The target is the bacterial addiction module toxin RelE, or a domain of it: MTQPLIVRAEAEADLAASKLWYDEQHEGLGARFVEEVDATFRRIEANPMAFSFVRGKLRRALVQRFPFGVFYVLTEPHIVVAAVLHAARDPRLWGKRQGAAR

The starting nanobody, numbered sequentially like the target, is: QVQLVESGGGSVQAGGSLRLSCAASGKTFSISQMGWFRQAPGKEREGVAALGKFFGKAYYADSVKGRFTVSLDNAKNTVYLQMNSLKPEDTALYYCAAYGDYSRNVDYASLADYWGQGTQVTVSA

Structure prediction before any mutation:
């Protein structure tokens, strides 16, 4: 039984900003980035507990081919993606996004 | 605020088609996903179809897959539900819903931020 995966508005905004940036570097690169993020969502859905904690209940799944992480929490019955950010970003920035309320 | 107004409901014979529309107005930039639910008398409300604005992916309940198509006109902030090969069991009150967050699941009524008033679809044998 697959837990439903929710992408918070803030995480979608992260995606939109990064997609635009990649498209500015090379035409079509943003689409490849979004495809890899979507693939990461599928890997999380397949095994939500497979990825390590980075702070508190926040877990990080690394995006293939791009230096980004999908940051999520498990909040029954949901998988909640709180951020899609450069993987080396300060964990304190991620902490504000752990909550489901927003 | 966001307001949702459905239209396009009505009565049709089995095998027929209807197209529902749901126009969103107000702060529509805050919407990440729109979808359709339905509720028949005496039954629980169920998700029918959903479409995310950023990912552009459509999701369907198994009972309507292949017969219904959800689509979005971003310029008009309007989501559509094209219903073909209608069956009597499709008879229900159809609701439009809008979400600030994106769900990869059609059955997420509890996460909807906005609801329309509903439009009745009646399919006679």
């Amino acid at each position: 039984m697959t837990q439903p995966l929710i992408v918070r508005a803030e995480a979608e905004a992260d995606l939109a900003a990064s997609k635009l940036w990649y498209d500015e570097q090379h035409e079509g690169l943003g689409a490849r980035f979004v495809e890899e993020v979507d693939a990461t969502f599928r890997r999380i859905e397949a095994n939500p507990m497979a990825f390590s904690f980075v702070r508190g209940k926040l877990r990080r799944a690394l995006v293939q081919r791009f230096p980004f992480g999908v940051f999520y929490v498990l909040t029954e019955p949901h998988i909640v993606v709180a951020a899609v950010l450069h993987a080396a970003r300060d964990p304190r920035l991620w902490g504000k996004r752990q909550g489901a309320a927003r | 605020q966001v307001q949702l107004v459905e239209s396009g409901g009505g009565s049709v014979q089995a095998g027929g088609s209807l197209r529902l529309s749901c126009a969103a107005s107000g702060k529509t930039f805050s919407i990440s996903q729109m979808g359709w639910f339905r509720q028949a008398p005496g039954k629980e409300r169920e998700g029918v179809a959903a479409l995310g604005k950023f990912f552009g992916k459509a999701y369907y309940a198994d009972s309507v897959k292949g017969r219904f198509t959800v689509s979005l006109d971003n310029a008009k902030n309007t989501v559509y539900l094209q219903m073909n090969s209608l069956k009597p069991e499709d008879t229900a009150l159809y609701y439009c819903a809008a979400y600030g967050d994106y769900s990869r699941n059609v059955d997420y009524a509890s996460l909807a931020d906005y609801w329309g008033q509903g439009t009745q679809v009646t399919v006679s044998a």

All structures and binding outcomes here are computed predictions, and none comes from an experiment.

The paired nanobody replacements p.Phe54Leu and p.Gly100Lys are likely a setback for binding. In CDR2, Phe54 rests against target Glu12, Leu15, Ala16, Lys19 and Val34, while Gly100 in CDR3 only grazes target Ala9. The variant cannot be placed reliably, so neither replacement can be singled out, and the starting design remains the incumbent.

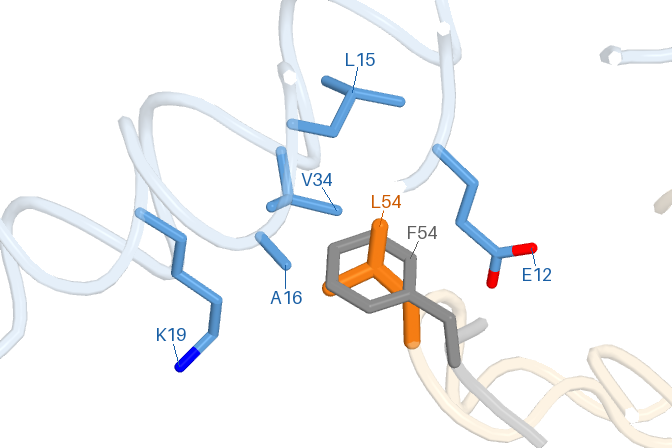
The p.Phe54Leu site beside target Glu12, Leu15, Ala16, Lys19 and Val34, with the old side chain gray, the new one orange and target residues blue. Dashes in these pictures mark polar contacts in a single prediction; some don't hold up in repeat predictions, and the text doesn't count them.

Think of p.Tyr102Ser as a large predicted downgrade to binding. Tyr102 in CDR3 forms a backbone-to-backbone hydrogen bond with target Val7 and also leans on that strand residue. Serine leaves the binding arrangement uncertain, suggesting that the ring helps seat the loop.

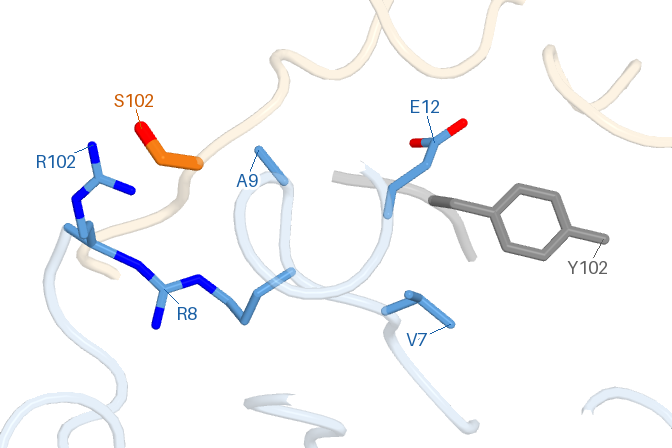
The p.Tyr102Ser variant laid onto the earlier pose, near target Val7, Arg8, Ala9 and Glu12.

Next to the incumbent, the variant with p.Phe54Leu alone is predicted to bind far worse. No dependable model of the complex emerges. In this background, the broad ring may be needed to cover the target helix from Glu12 to Lys19.

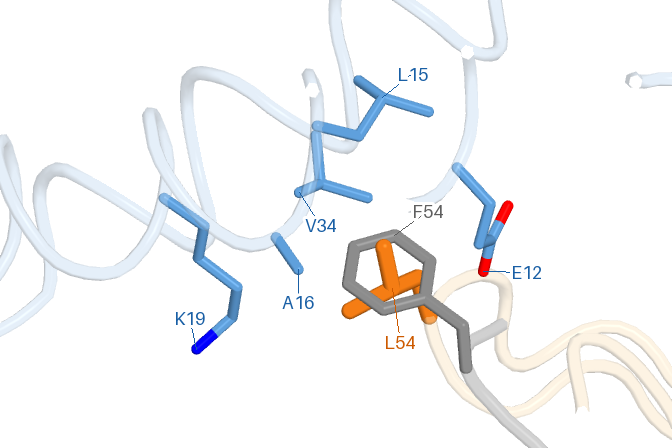
The p.Phe54Leu site with target Glu12, Leu15, Ala16, Lys19 and Val34.

The replacement p.Asn105Phe is likely a major setback. Asn105 in CDR3 just brushes target Pro4, and with phenylalanine the nanobody has no trustworthy placement. So light a contact explains little, though a bulky hydrophobic ring might disturb the loop's shape.

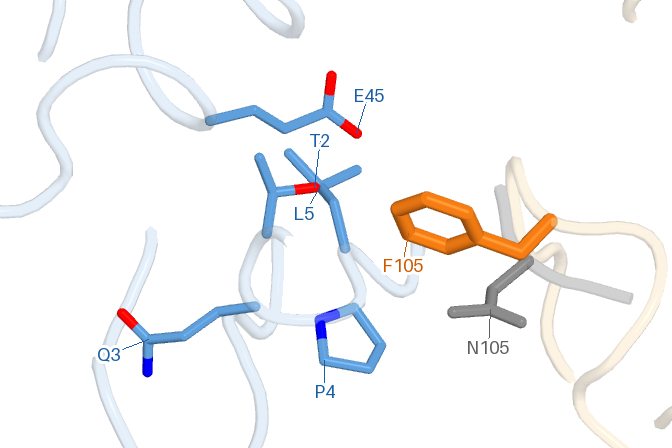
The p.Asn105Phe site near target Gln3, Pro4, Leu5 and Glu45.

Think of p.Arg104Gln as a steep downgrade to predicted binding. Arg104 in CDR3 bonds backbone to backbone with target Leu5, lies against target Leu5, Phe41 and Glu45, and forms salt bridges with target Asp38 and Glu45. Glutamine is shorter and neutral, so it cannot supply those bridges, which plausibly explains why the modelled complex becomes unreliable.

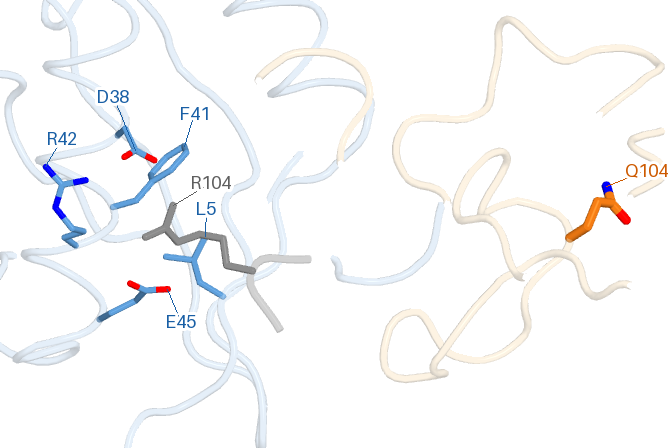
The p.Arg104Gln variant laid onto the earlier pose, among target Leu5, Asp38, Phe41, Arg42 and Glu45.

Compared with the incumbent, the p.Ser103Ala variant is expected to bind better, and it takes over. Both serine and alanine make only glancing contact with target Leu5 and Ile6, so the contacts do not explain the gain. Shedding a hydroxyl may suit this CDR3 position beside hydrophobic residues.

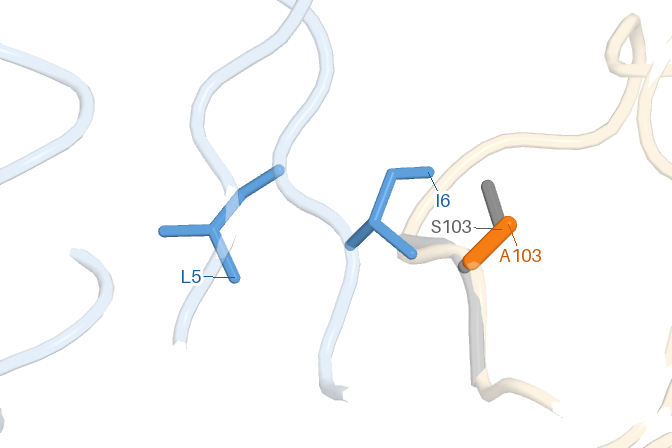
The p.Ser103Ala site beside target Leu5 and Ile6.

With Ala103 in place, p.Tyr102Ser is likely a severe setback. Serine keeps the backbone bond to target Val7 and adds a hydrogen bond to target Glu12, but no longer nestles against Val7. Elsewhere, binder Ser32 in CDR1 trades its hydrogen bond to target Glu12 for simple contact, binder Phe55 reaches target Asp38, and binder Asp101 slips off target Ile6. The new polar bond apparently cannot replace the ring.

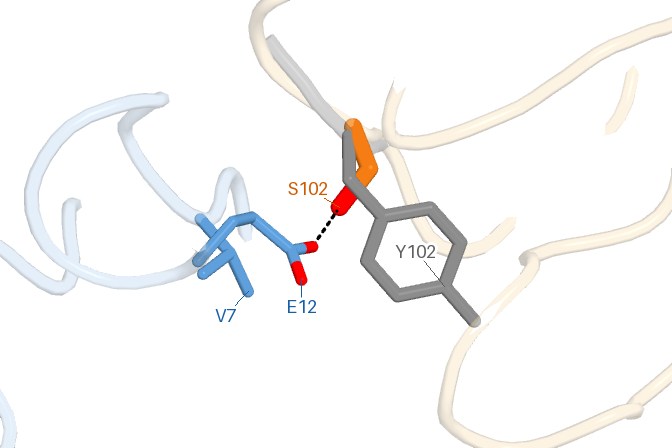
The p.Tyr102Ser site with target Val7 and Glu12.

Think of p.Phe54Leu on the Ala103 incumbent as a large downgrade to computed binding. Leucine holds on to target Glu12 and Leu15 but loses target Ala16, Lys19 and Val34. Although binder Phe55 gains contact with target Asp38, the smaller side chain seems to leave too much of the helical surface uncovered here.

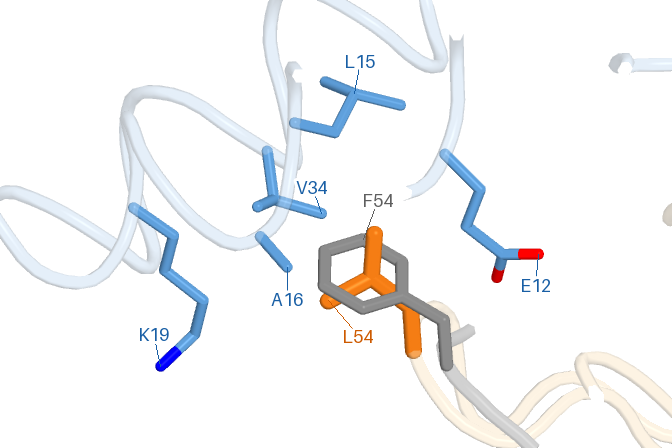
The p.Phe54Leu site facing target Glu12, Leu15, Ala16, Lys19 and Val34.

Against the incumbent, the variant combining p.Gly100Lys and p.Asp101Gly is predicted to bind better, and both replacements carry forward. Lys100, like the glycine before it, only skims target Ala9. Asp101 lies against target Ile6 and Arg8, with a salt bridge to Arg8 and a hydrogen bond to the target's Ala9 backbone, while Gly101 keeps only faint contacts. Binder Tyr102 now reaches target Glu12, but binder Ser32 loses its hydrogen bond to that residue, binder Phe54 leaves it, and binder Tyr108 leaves target Ile6.

These mostly lost contacts do not account for the gain. Removing the aspartate's negative charge from near target Glu10 may help, as may a more flexible loop, but neither replacement can take the credit alone.

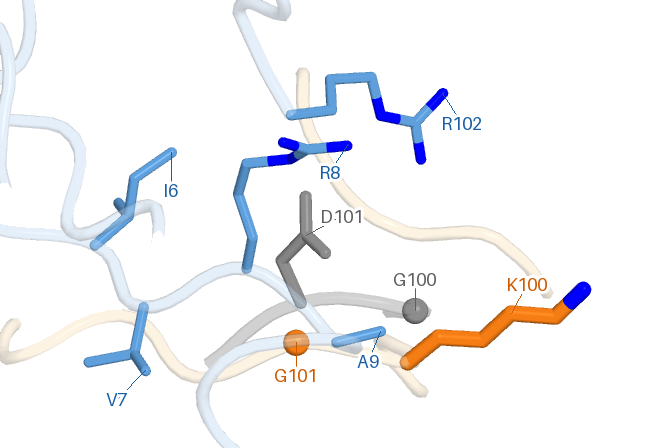
The p.Gly100Lys and p.Asp101Gly sites near target Ile6, Val7, Arg8 and Ala9.

Together, p.Phe55Tyr and p.Gly101Asn are likely a major setback. Phe55 in CDR2 sits among target Leu15, Val34, Asp38 and Phe41, while Gly101 lightly meets target Val7, Arg8 and Ala9. The variant finds no convincing position. A hydroxyl may be unwelcome in that largely hydrophobic patch, or asparagine may constrain CDR3, and the effects cannot be separated.

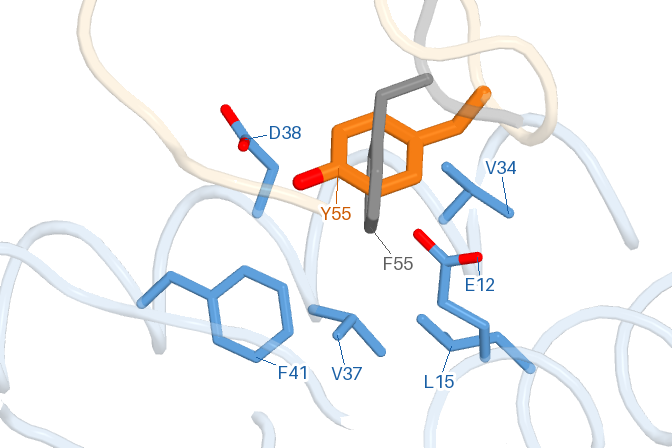
The p.Phe55Tyr site among target Leu15, Val34, Val37, Asp38 and Phe41.

Think of p.Ser32Gly with p.Tyr102Asn as a sharp downgrade to predicted binding. Gly32 has little of the serine's contact with target Glu12. Asn102 retains the backbone bond to target Val7 and contact with Glu12, but stops leaning on Val7. Binder Arg104 also loses its backbone bond to target Leu5, and binder Leu111 parts from target His78. This fits a supporting role for the tyrosine ring, although Gly32 may contribute.

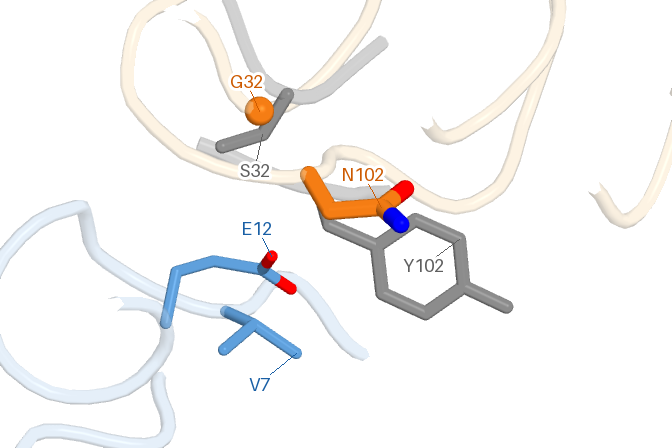
The p.Ser32Gly and p.Tyr102Asn sites with target Val7 and Glu12.

Next to the incumbent, the p.Ala103Leu variant is expected to bind far worse. Alanine only grazes target Leu5 and Ile6, and leucine leaves the complex without a credible arrangement. Since alanine outperforms both serine and leucine, this position probably favors a side chain that is small as well as nonpolar.

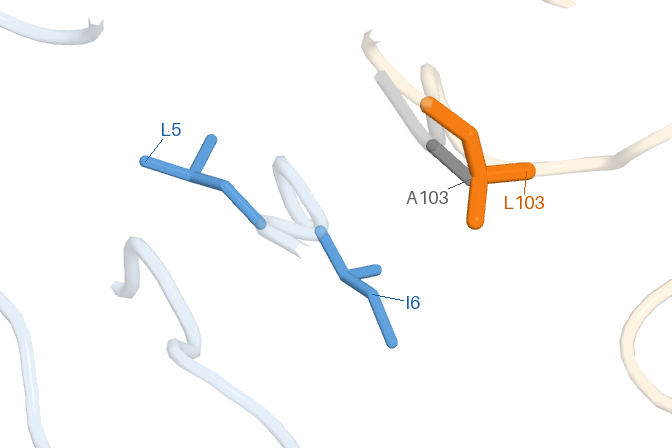
The p.Ala103Leu site next to target Leu5 and Ile6.

On the incumbent carrying Lys100, Gly101 and Ala103, p.Phe54Leu is likely an improvement, and it is kept. Leucine preserves the ring's contacts with target Leu15, Ala16, Lys19 and Val34, and binder Phe55 extends to target Val37. The same replacement fares poorly in earlier backgrounds, even alongside Lys100. Here Phe54 is already clear of target Glu12, so perhaps the altered CDR3 seats the nanobody in a way that lets leucine fill the site. A replacement's value can depend on the rest of the binder.

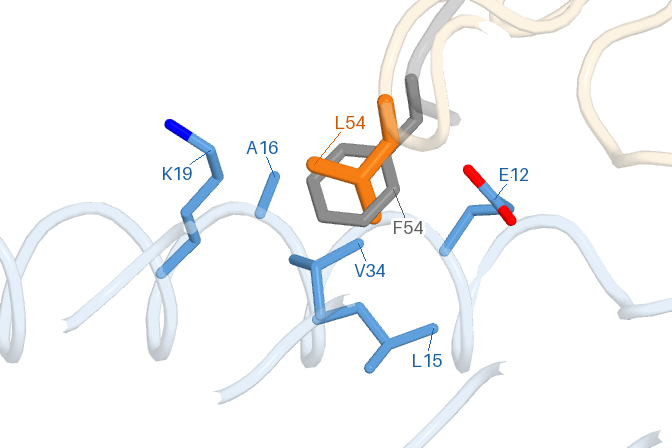
The p.Phe54Leu site against target Glu12, Leu15, Ala16, Lys19 and Val34.

Think of p.Arg104Asn as a large downgrade to modelled binding. Asparagine keeps the backbone pairing with target Leu5, adds hydrogen bonds to that backbone and to target Glu45, and touches target Pro4 and Leu5. However, both salt bridges and the contact with target Phe41 disappear. Neutral hydrogen bonds seem a poor substitute for arginine's charge and reach.

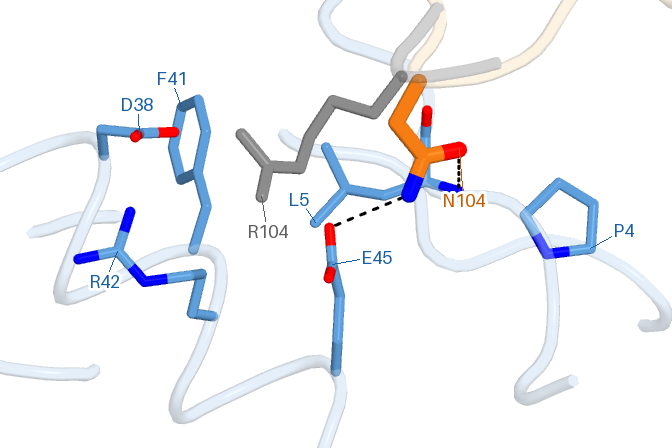
The p.Arg104Asn site with target Pro4, Leu5, Asp38, Phe41, Arg42 and Glu45.

Relative to the incumbent, the p.Arg104Leu variant is predicted to bind far worse, and its placement is unresolved. Leucine could in principle suit target Leu5 and Phe41, but it offers nothing to target Asp38 and Glu45. As with glutamine and asparagine, the missing long, positive side chain is the probable cause.

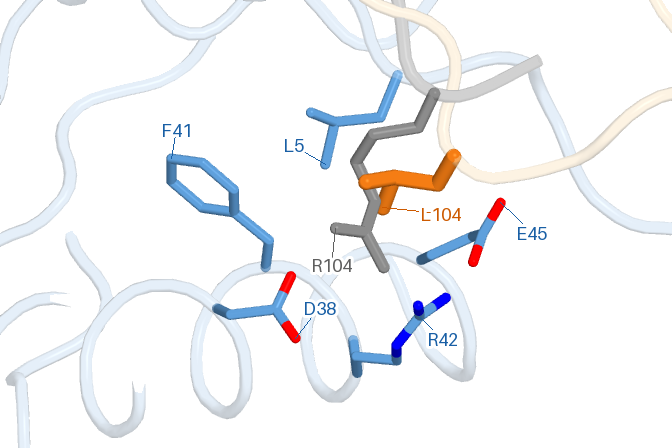
The p.Arg104Leu site amid target Leu5, Asp38, Phe41, Arg42 and Glu45.

The replacement p.Lys57Asn is likely a wash, so the incumbent stays. Lys57 in CDR2 forms a salt bridge with target Asp38 but sits close to the similarly charged target Arg42. Asparagine makes a hydrogen bond to Asp38 instead, and the lost attraction and relieved repulsion may roughly cancel.

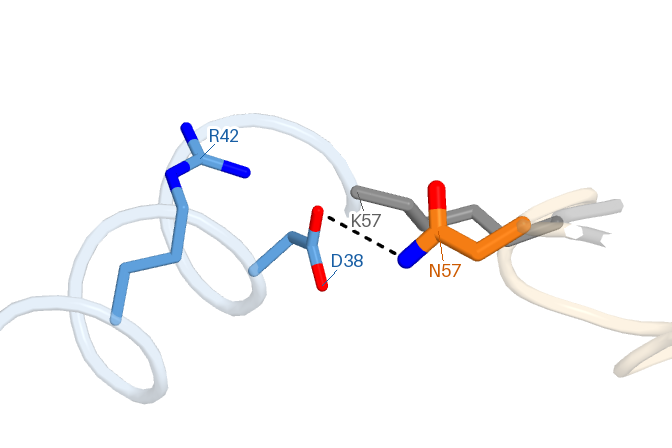
The p.Lys57Asn site beside target Asp38 and Arg42.

Think of p.Tyr99Phe as a predicted downgrade to binding. Tyr99 in CDR3 has only fringe contact with target Ile6, Val7 and Arg8, and phenylalanine has no consistent contact at all. The hydroxyl may help at the interface edge or support the loop, but such faint contacts leave the reason open.

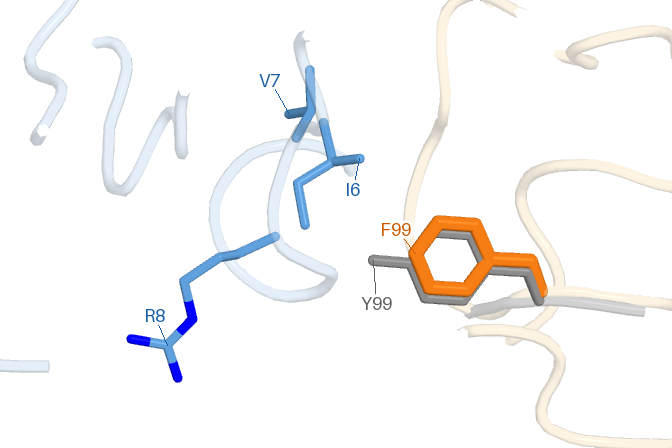
The p.Tyr99Phe site near target Ile6, Val7 and Arg8.

Next to the incumbent, the p.Leu111Ile variant is expected to bind about equally well, and it is not adopted. Leu111 in CDR3 rests on target Ile6 and His78, while isoleucine keeps Ile6 and exchanges His78 for target Arg102. Either branched hydrophobic side chain appears adequate.

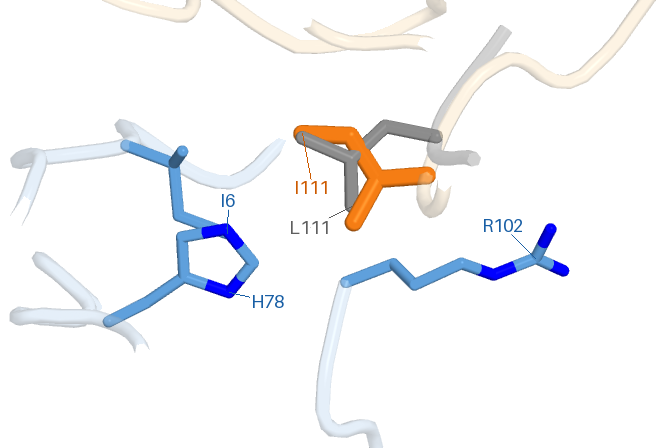
The p.Leu111Ile site with target Ile6, His78 and Arg102.

The best design overall carries p.Phe54Leu, p.Gly100Lys, p.Asp101Gly and p.Ser103Ala. It has a confidently modelled interface and is predicted to bind far better than the starting nanobody.

Its sequence is: QVQLVESGGGSVQAGGSLRLSCAASGKTFSISQMGWFRQAPGKEREGVAALGKLFGKAYYADSVKGRFTVSLDNAKNTVYLQMNSLKPEDTALYYCAAYKGYARNVDYASLADYWGQGTQVTVSA

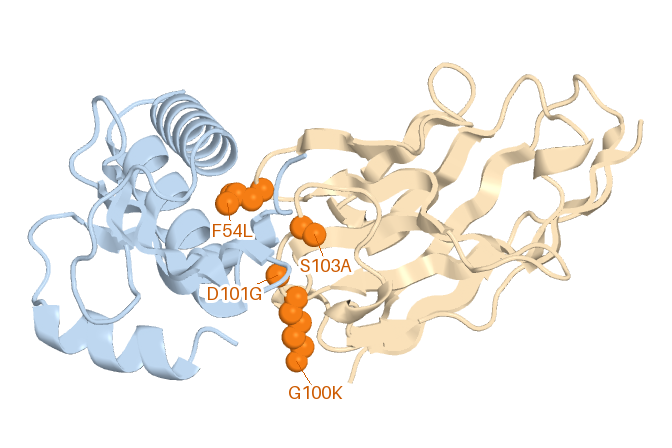
The whole final complex, with the target pale blue, the nanobody pale orange and side chains that differ from the start as orange spheres.

Against RelE, the predictions favor a CDR3 that pairs with the target strand at Leu5 and Val7. Binder position 102 does best with tyrosine, covering target Val7 and Glu12, and position 104 with arginine, bridging target Asp38 and Glu45. Between them, position 103 prefers a small nonpolar residue. Lys100 and Gly101 are favored as a pair, and position 111 accepts leucine or isoleucine against target Ile6.

In CDR2, the predictions favor hydrophobic residues on the target's helices: Phe55 over target Leu15, Val34, Val37 and Phe41, and Leu54 beside it, though leucine wins only with the remodelled CDR3. Binder position 57 can meet target Asp38 with lysine or asparagine. The models argue against small polar residues at binder position 102, shorter neutral ones at 104, bulky hydrophobic ones at 103 or 105, and removing the hydroxyl of Tyr99.